# Side-chain swaps in a minibinder against a Moraxella PIN domain

The starting design was a 79-residue minibinder that laid its beta strands against a largely helical face of a PIN domain from Moraxella.

Target sequence: MTTYVIDTNVLLRYLLRDDERQYQLAKPYFISKQHNLYLPIHVLCEAVWFIKHRLKVPRCAIAALLTDLVASDNVITEKNSFDQGIAFLQNGGDFADGVIADFVCHLEDAVLLTFDKNASKIADKFNITNELL

Starting design: MNYSIQLELIENDGYPAYVLMVESKDSKTISAALFSALKSKKTLVKLIREYVKEKFANSPDYDEIMKLADEVIEELKKQ

The two are predicted to dock like this:
């Protein structure tokens, strides 16, 4: 069974459908169960940044889009990082900051070092050890 | 009503978009889709209807959701 690794451009064409031809070309890879689809976490961070900051889509809509995107069993991503990214996003933070904060959970004696008061506050909420500079 | 549907026009850096949001009665967004606002109104109506039909085809609340979608579509046509 083939695993397709998706780049940011392909992901955005599927999510935005701003180019109908490219959408129709990408769609079968997202809906078919005859292969695996791998969404690299950094691709997800890049796509979410674009959708949130350039397109200004509301956080609740982004969370719903992403949750639906990864709902299929053949879609593979870094689940722990993804879930933490969603949690940060839904609590007024950034998806990427949640992904970064998840690394603290998997490293021994780790501390999230940040200048961002909001990221620190959300990390506290999720019991993620952090140091606000 | 167990659901609401909102269609919001969002202006941005040359990529204006409609955000369709389906919300449960507790105001939780359970589904969302993006449609380029540069498409014709006729195309947008078709794409929105196709999205809702496909997304909620197996929902026990399909008829309610489709009725709400048609209301949003009628509002879009008036603009």
């Amino acid at each position: 069974m083939t695993t397709y690794v998706i780049d940011t451009n392909v992901l955005l064409r599927y999510l935005l459908r701003d180019d109908e031809r490219q959408y129709q070309l990408a769609k079968p890879y997202f809906i078919s169960k005859q292969h695996n689809l791998y969404l690299p976490i950094h691709v997800l961070c890049e796509a979410v940044w674009f959708i949130k900051h350039r397109l200004k889509v509301p956080r609740c809509a982004i969370a719903a889009l992403l949750t639906d995107l990864v709902a299929s069993d053949n879609v593979i991503t870094e689940k722990n990082s993804f879930d933490q990214g969603i949690a940060f996003l839904q609590n007024g933070g950034d998806f990427a900051d949640g992904v970064i904060a998840d690394f603290v959970c998997h490293l021994e004696d780790a501390v999230l070092l940040t200048f961002d008061k909001n990221a620190s506050k959300i990390a506290d909420k999720f019991n993620i050890t952090n140091e606000l500079l | 009503m167990n659901y609401s549907i909102q269609l919001e026009l969002i202006e941005n850096d040359g990529y204006p978009a409609y955000v369709l949001m389906v919300e449960s009665k507790d105001s939780k967004t359970i589904s969302a889709a993006l449609f380029s606002a540069l498409k014709s109104k006729k195309t947008l109506v078709k794409l929105i209807r196709e999205y809702v039909k496909e997304k909620f085809a197996n929902s026990p609340d399909y008829d309610e959701i489709m009725k709400l979608a048609d209301e949003v579509i009628e509002e879009l046509k008036k603009q």

Binder Ile10, Val19, Met21, Thr29, Ala32 and Leu34 covered a mostly nonpolar patch between target Lys56 and Leu65, while the binder's loop residues Asn12 and Tyr15 rested on target Leu55. From the binder's first helix, Glu54 and Lys55 formed salt bridges with target Lys27 and Asp68, respectively. All structures here were predicted, and the outcomes were computed from them rather than measured.

## S31H

S31H, in the binder's third strand, ranked better than the start and was kept. Serine had only grazed target Ala64, whereas histidine lay against target Asp68 and hydrogen-bonded to it. The longer polar side chain probably brought that carboxylate within reach.

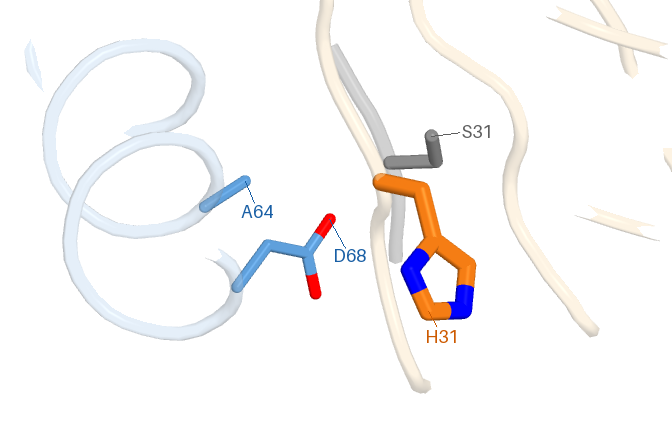
S31H beside target Ala64 and Asp68, with the old side chain gray, the new one orange and target residues blue. Throughout, dashed lines are the polar contacts of just the one model drawn; a bond that most other predictions lack is treated as absent in the text.

## L34F+L47N

This candidate was predicted to bind far worse and was dropped. On the third strand, Phe34 kept leucine's contacts with target Val57 and Leu65 and added Leu16 and Ile51. In the first helix, Asn47 stayed against target Arg17 and gained a hydrogen bond to it. These added contacts did not explain the decline.

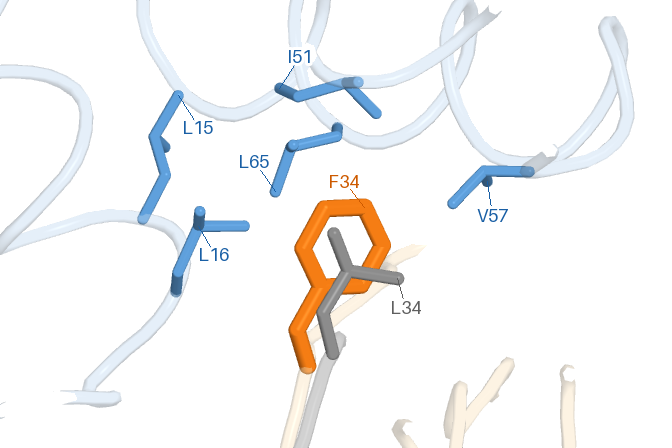
L34F among target Leu15, Leu16, Ile51, Val57 and Leu65.

## L34E+E54K

L34E+E54K ranked far worse and could not be placed reliably on the target. Glu34 would have brought a charge to nonpolar target Val57 and Leu65, and Lys54 would have turned the salt bridge with target Lys27 into a repulsion. Either could have been responsible.

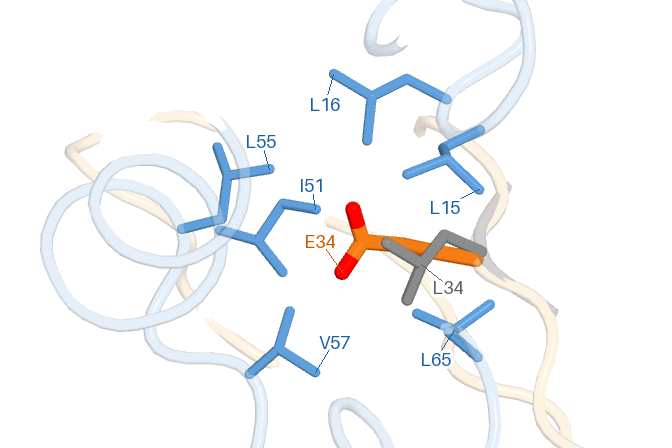
L34E laid onto the earlier design's pose, near target Ile51, Val57 and Leu65.

## I30L+A32S

Together these third-strand swaps were predicted to be helpful, and both were carried forward. Ala32 had touched target Ala61 and Leu65; serine stayed against Ala61 and hydrogen-bonded to the backbone of both. Leu30 sat more loosely on target Ala64 than isoleucine had. A small hydroxyl plausibly suited this close approach to the target helix, though neither swap was tested alone.

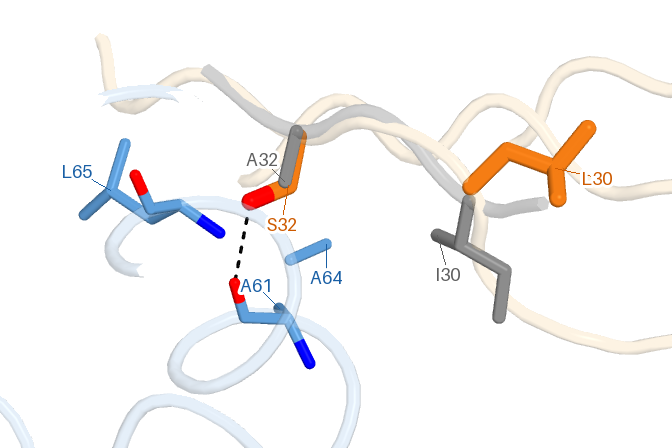
A32S and I30L with target Ala61, Ala64 and Leu65.

## M21Y+L47Q

This pair ranked better and became the best design so far. Tyr21, on the second strand, met target Ala61 as methionine had. Gln47 preserved leucine's contact with target Arg17 while adding hydrogen bonds to that residue's backbone and to target Glu20, suggesting that a long amide suited this polar edge.

Elsewhere, binder Leu34 gained a backbone hydrogen bond to target Arg17 and a contact with target Ile51. Binder Phe35 also met Arg17, while binder Glu50 lost its salt bridge to it.

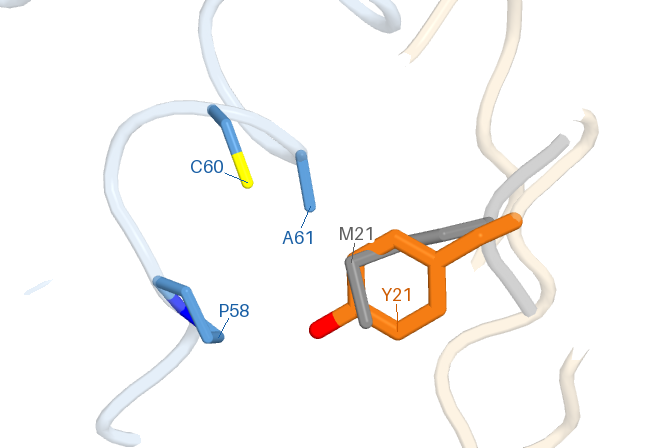
M21Y near target Pro58, Cys60 and Ala61.

## M66R

M66R was predicted to be harmless, ranking about the same, and was not kept. Neither methionine nor arginine made lasting contact with the target from this position in the binder's second helix.

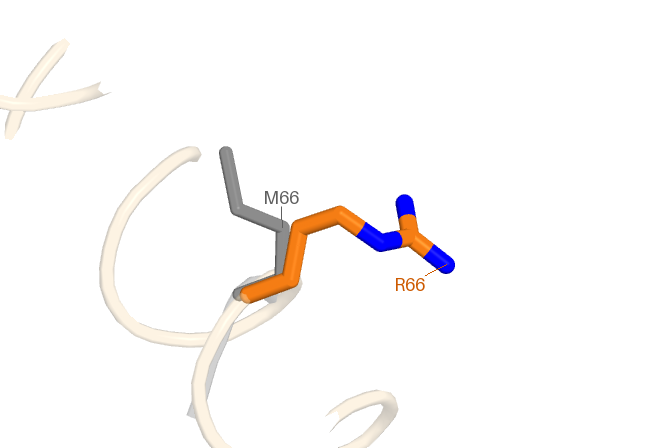
M66R, with no target residue near enough to draw.

## L30R+A33V+L34N

These third-strand swaps ranked far worse, and no dependable binding pose emerged. Binder Leu30 and Ala33 had only brushed the target, but Leu34 had nestled against target Ile51, Val57 and Leu65. A polar asparagine in that hydrophobic site was the likeliest cause, although it was not isolated.

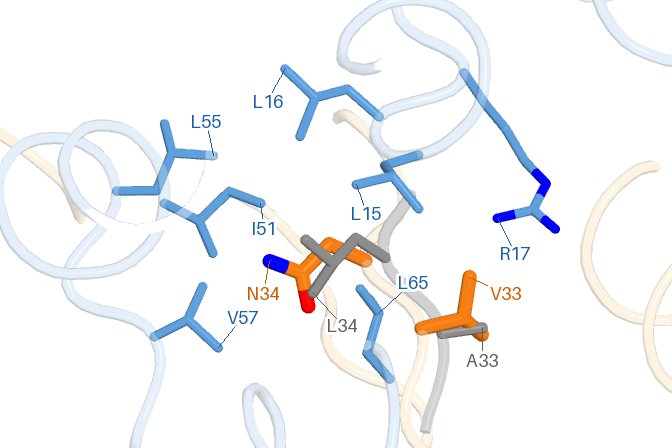
L34N and A33V laid onto the earlier design's pose, near target Arg17, Ile51, Val57 and Leu65.

## E8Q

Predicted binding was worse with E8Q, so the candidate was set aside. Both side chains merely skimmed target Pro58 from the first strand. Farther away, binder Leu34 lost its contacts with target Arg17 and Ile51, and binder Phe35 parted from Arg17. The local contacts did not explain that shift.

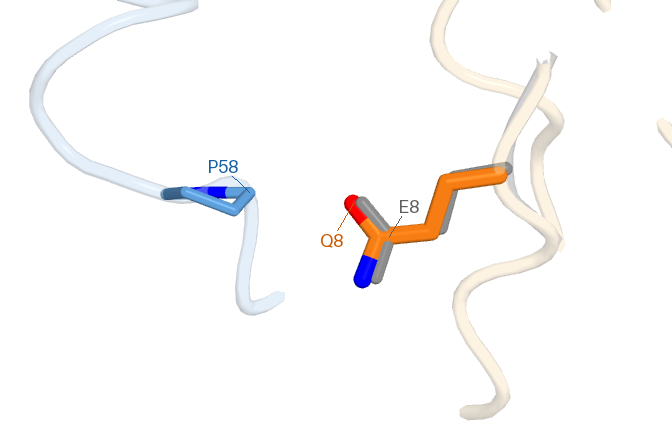
E8Q next to target Pro58.

## K46R+E54D

This first-helix pair ranked far worse than the best design so far. Lys46 had lacked a steady partner, and arginine placed its positive charge near target Arg17. The shorter Asp54 lost glutamate's salt bridge to target Lys27, and binder Leu34 lost its backbone hydrogen bond to Arg17. Repulsion and the lost bonds may both have contributed.

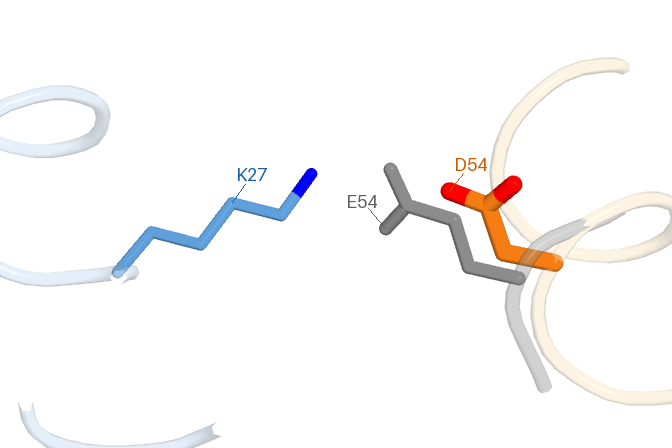
E54D next to target Lys27.

## L30F+L34F+E50R

The combination was predicted to be very harmful and left the binder's placement uncertain. Phenylalanines replaced the loosely engaged Leu30 and the well-seated Leu34. Arg50, in the first helix, reversed a charge that had paired with target Lys27, albeit close to target Glu20. Crowding at binder position 34 or repulsion from Lys27 were plausible causes.

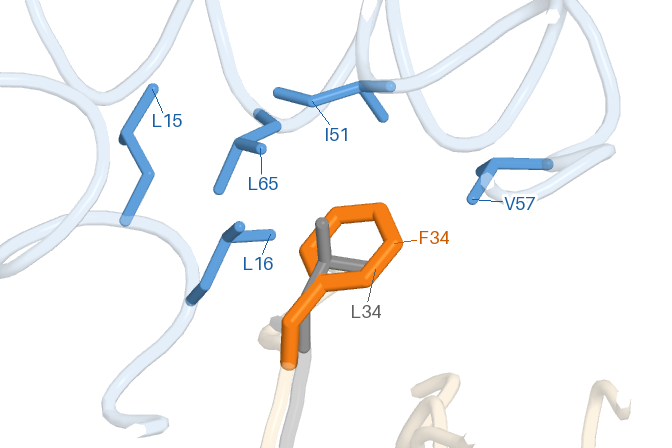
L34F with target Leu15, Leu16, Ile51, Val57 and Leu65.

## L34Y+E54D

L34Y+E54D ranked far worse. Tyr34 touched target Leu16, Leu55 and Val57 but gave up leucine's contacts with target Ile51, Leu65 and Arg17. Binder Val19 also came away from Val57. Since Asp54 retained the salt bridge to target Lys27, a poorly fitting aromatic ring seemed the likelier problem.

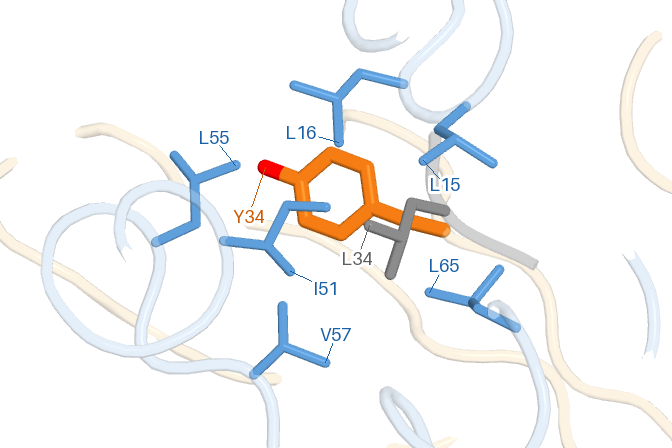
L34Y among target Leu16, Ile51, Leu55, Val57 and Leu65.

## N12L+Q47M+E54D

This candidate was predicted to bind far worse and had no trustworthy pose. Binder Asn12 had hydrogen-bonded to the backbone of target Leu55, and Gln47 to target Arg17 and Glu20. Nonpolar side chains could not replace those bonds, which may have mattered more than shortening the acid facing target Lys27.

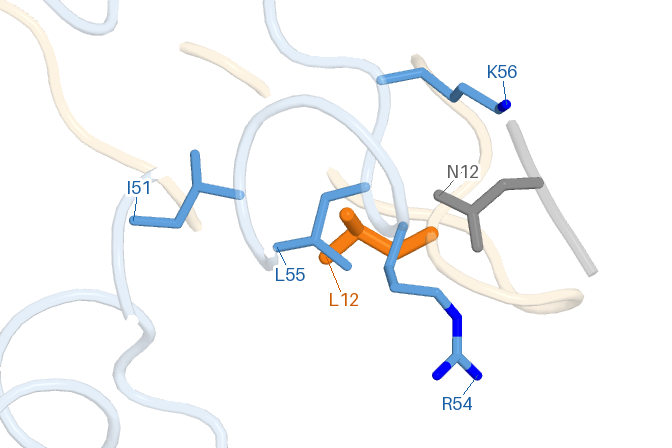
N12L laid onto the earlier design's pose, near target Ile51, Arg54, Leu55 and Lys56.

## S32R+E50D

With S32R+E50D the design ranked far worse, and its position on the target was unresolved. Ser32 had bonded to the backbone of target Ala61 and Leu65, where arginine probably lacked room. Shortening binder Glu50 may also have strained its salt bridge to target Lys27.

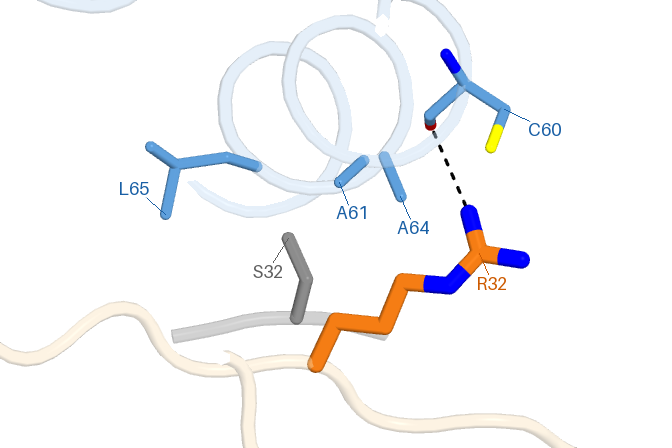
S32R with target Cys60, Ala61, Ala64 and Leu65.

## Y21F+K55M

These swaps were predicted to be strongly harmful together. Phe21 kept tyrosine's contact with target Ala61 and added Pro58 and Cys60, but neutral Met55 lost the salt bridge to target Asp68. Binder residues 34 to 36 also lost contacts with target Arg17 and Asp18. The missing charge was a plausible cause, though the missing hydroxyl could not be excluded.

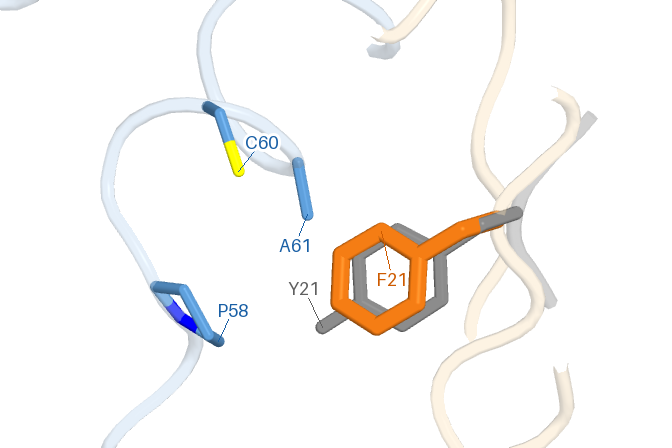
Y21F near target Pro58, Cys60 and Ala61.

## L38K

L38K left the ranking essentially unchanged and was not adopted. This binder loop position had no consistent target contact with either side chain. Binder Ser32 lost its hydrogen bond to target Ala61 at no evident cost.

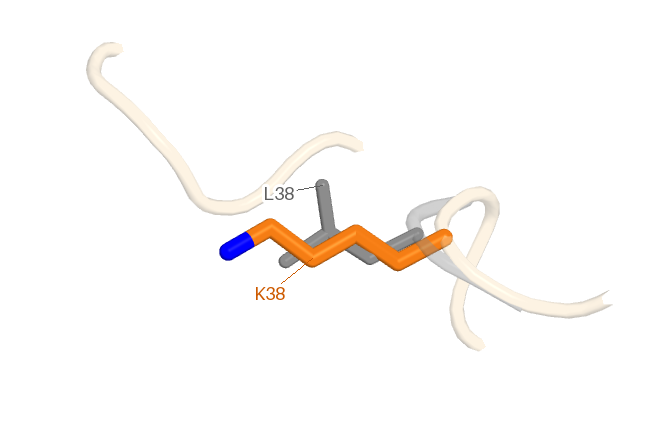
L38K, with no target residue close enough to show.

## E8Q+T29R+K39N

This candidate ranked better, and all three swaps were kept. On the third strand, Arg29 traded threonine's contact with target Cys60 for a salt bridge to Asp68. In the following loop, Lys39 had rested on target Asp18 and bonded to its backbone; Asn39 bonded to the backbone of target Arg17 instead. Binder Leu30 also settled onto target Cys60 and Ala64, and binder Leu34 reached target Leu16.

Gln8 still only skimmed target Pro58. Because E8Q alone had ranked worse, the gain probably came from one or both of its companions.

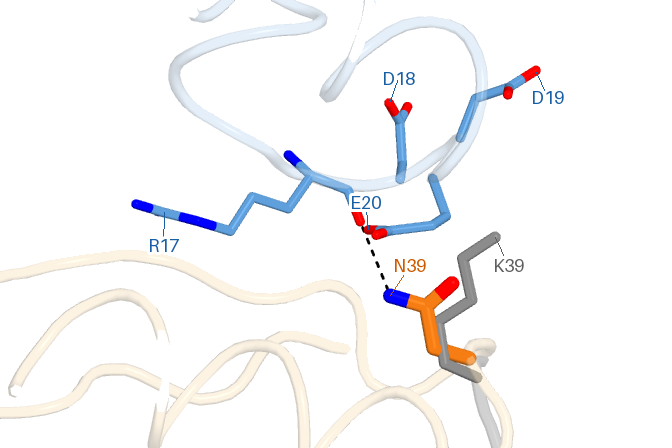
K39N beside target Arg17, Asp18, Asp19 and Glu20.

## Y15L+E54D

Y15L+E54D ranked about level with the best design so far and was not retained. In the binder loop, Leu15 kept tyrosine's contact with target Leu55 and gained Arg54, but lost Phe50 and a hydrogen bond to Asp18. Asp54 maintained the salt bridge to target Lys27. This suggested that earlier declines involving E54D owed much to the accompanying swaps.

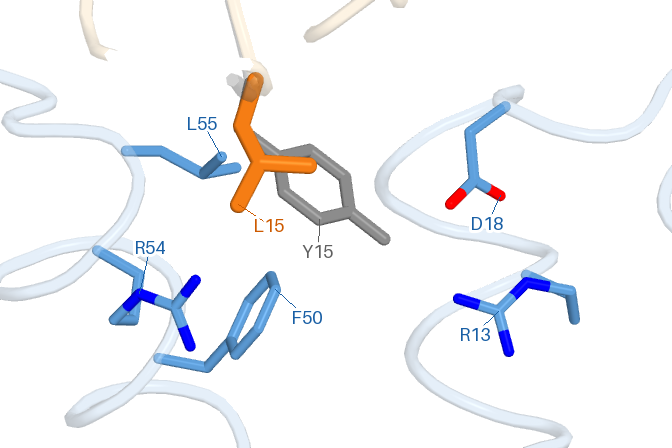
Y15L among target Arg13, Asp18, Phe50, Arg54 and Leu55.

## E8Q+M21Y+T29R+I30L+S31H+A32S+K39N+L47Q

The best design overall carried these swaps. It ranked far better than the start, and its interface was predicted with confidence.

Final design: MNYSIQLQLIENDGYPAYVLYVESKDSKRLHSALFSALNSKKTLVKQIREYVKEKFANSPDYDEIMKLADEVIEELKKQ

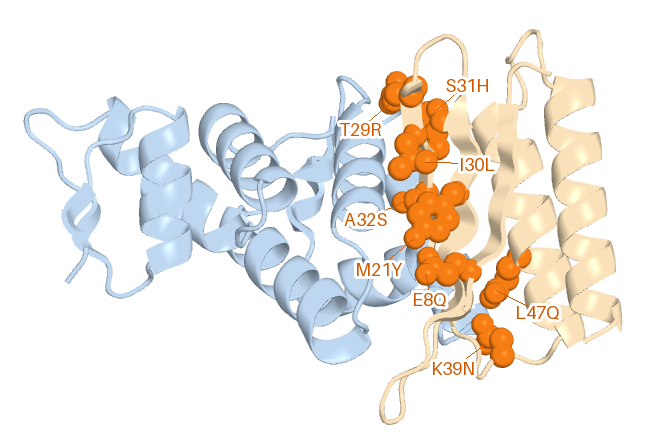
The final complex, with the target pale blue, the binder pale orange and side chains that differ from the start as orange spheres.

The predictions favored a hydrophobic center with leucine at binder position 34, seated against target Leu16, Ile51, Val57 and Leu65 and supported by binder Ile10 and Val19. Every candidate with an aromatic, polar or charged replacement there ranked far worse, although each carried other swaps too.

Around that center, they favored matched polar groups: a small Ser32 against the target helix backbone, Arg29, His31 and Lys55 around target Asp68, and acids at binder positions 50 and 54 facing target Lys27. Amides were favored at binder position 12 for the backbone of target Leu55, and at 39 and 47 for that of target Arg17. Most of these preferences were inferred from combined swaps. Binder positions 38 and 66 tolerated a positive charge, but the predictions argued against bulk at 32, positive charge facing target Lys27, arginine at 46 beside target Arg17, and nonpolar replacements at 12, 47 and 55.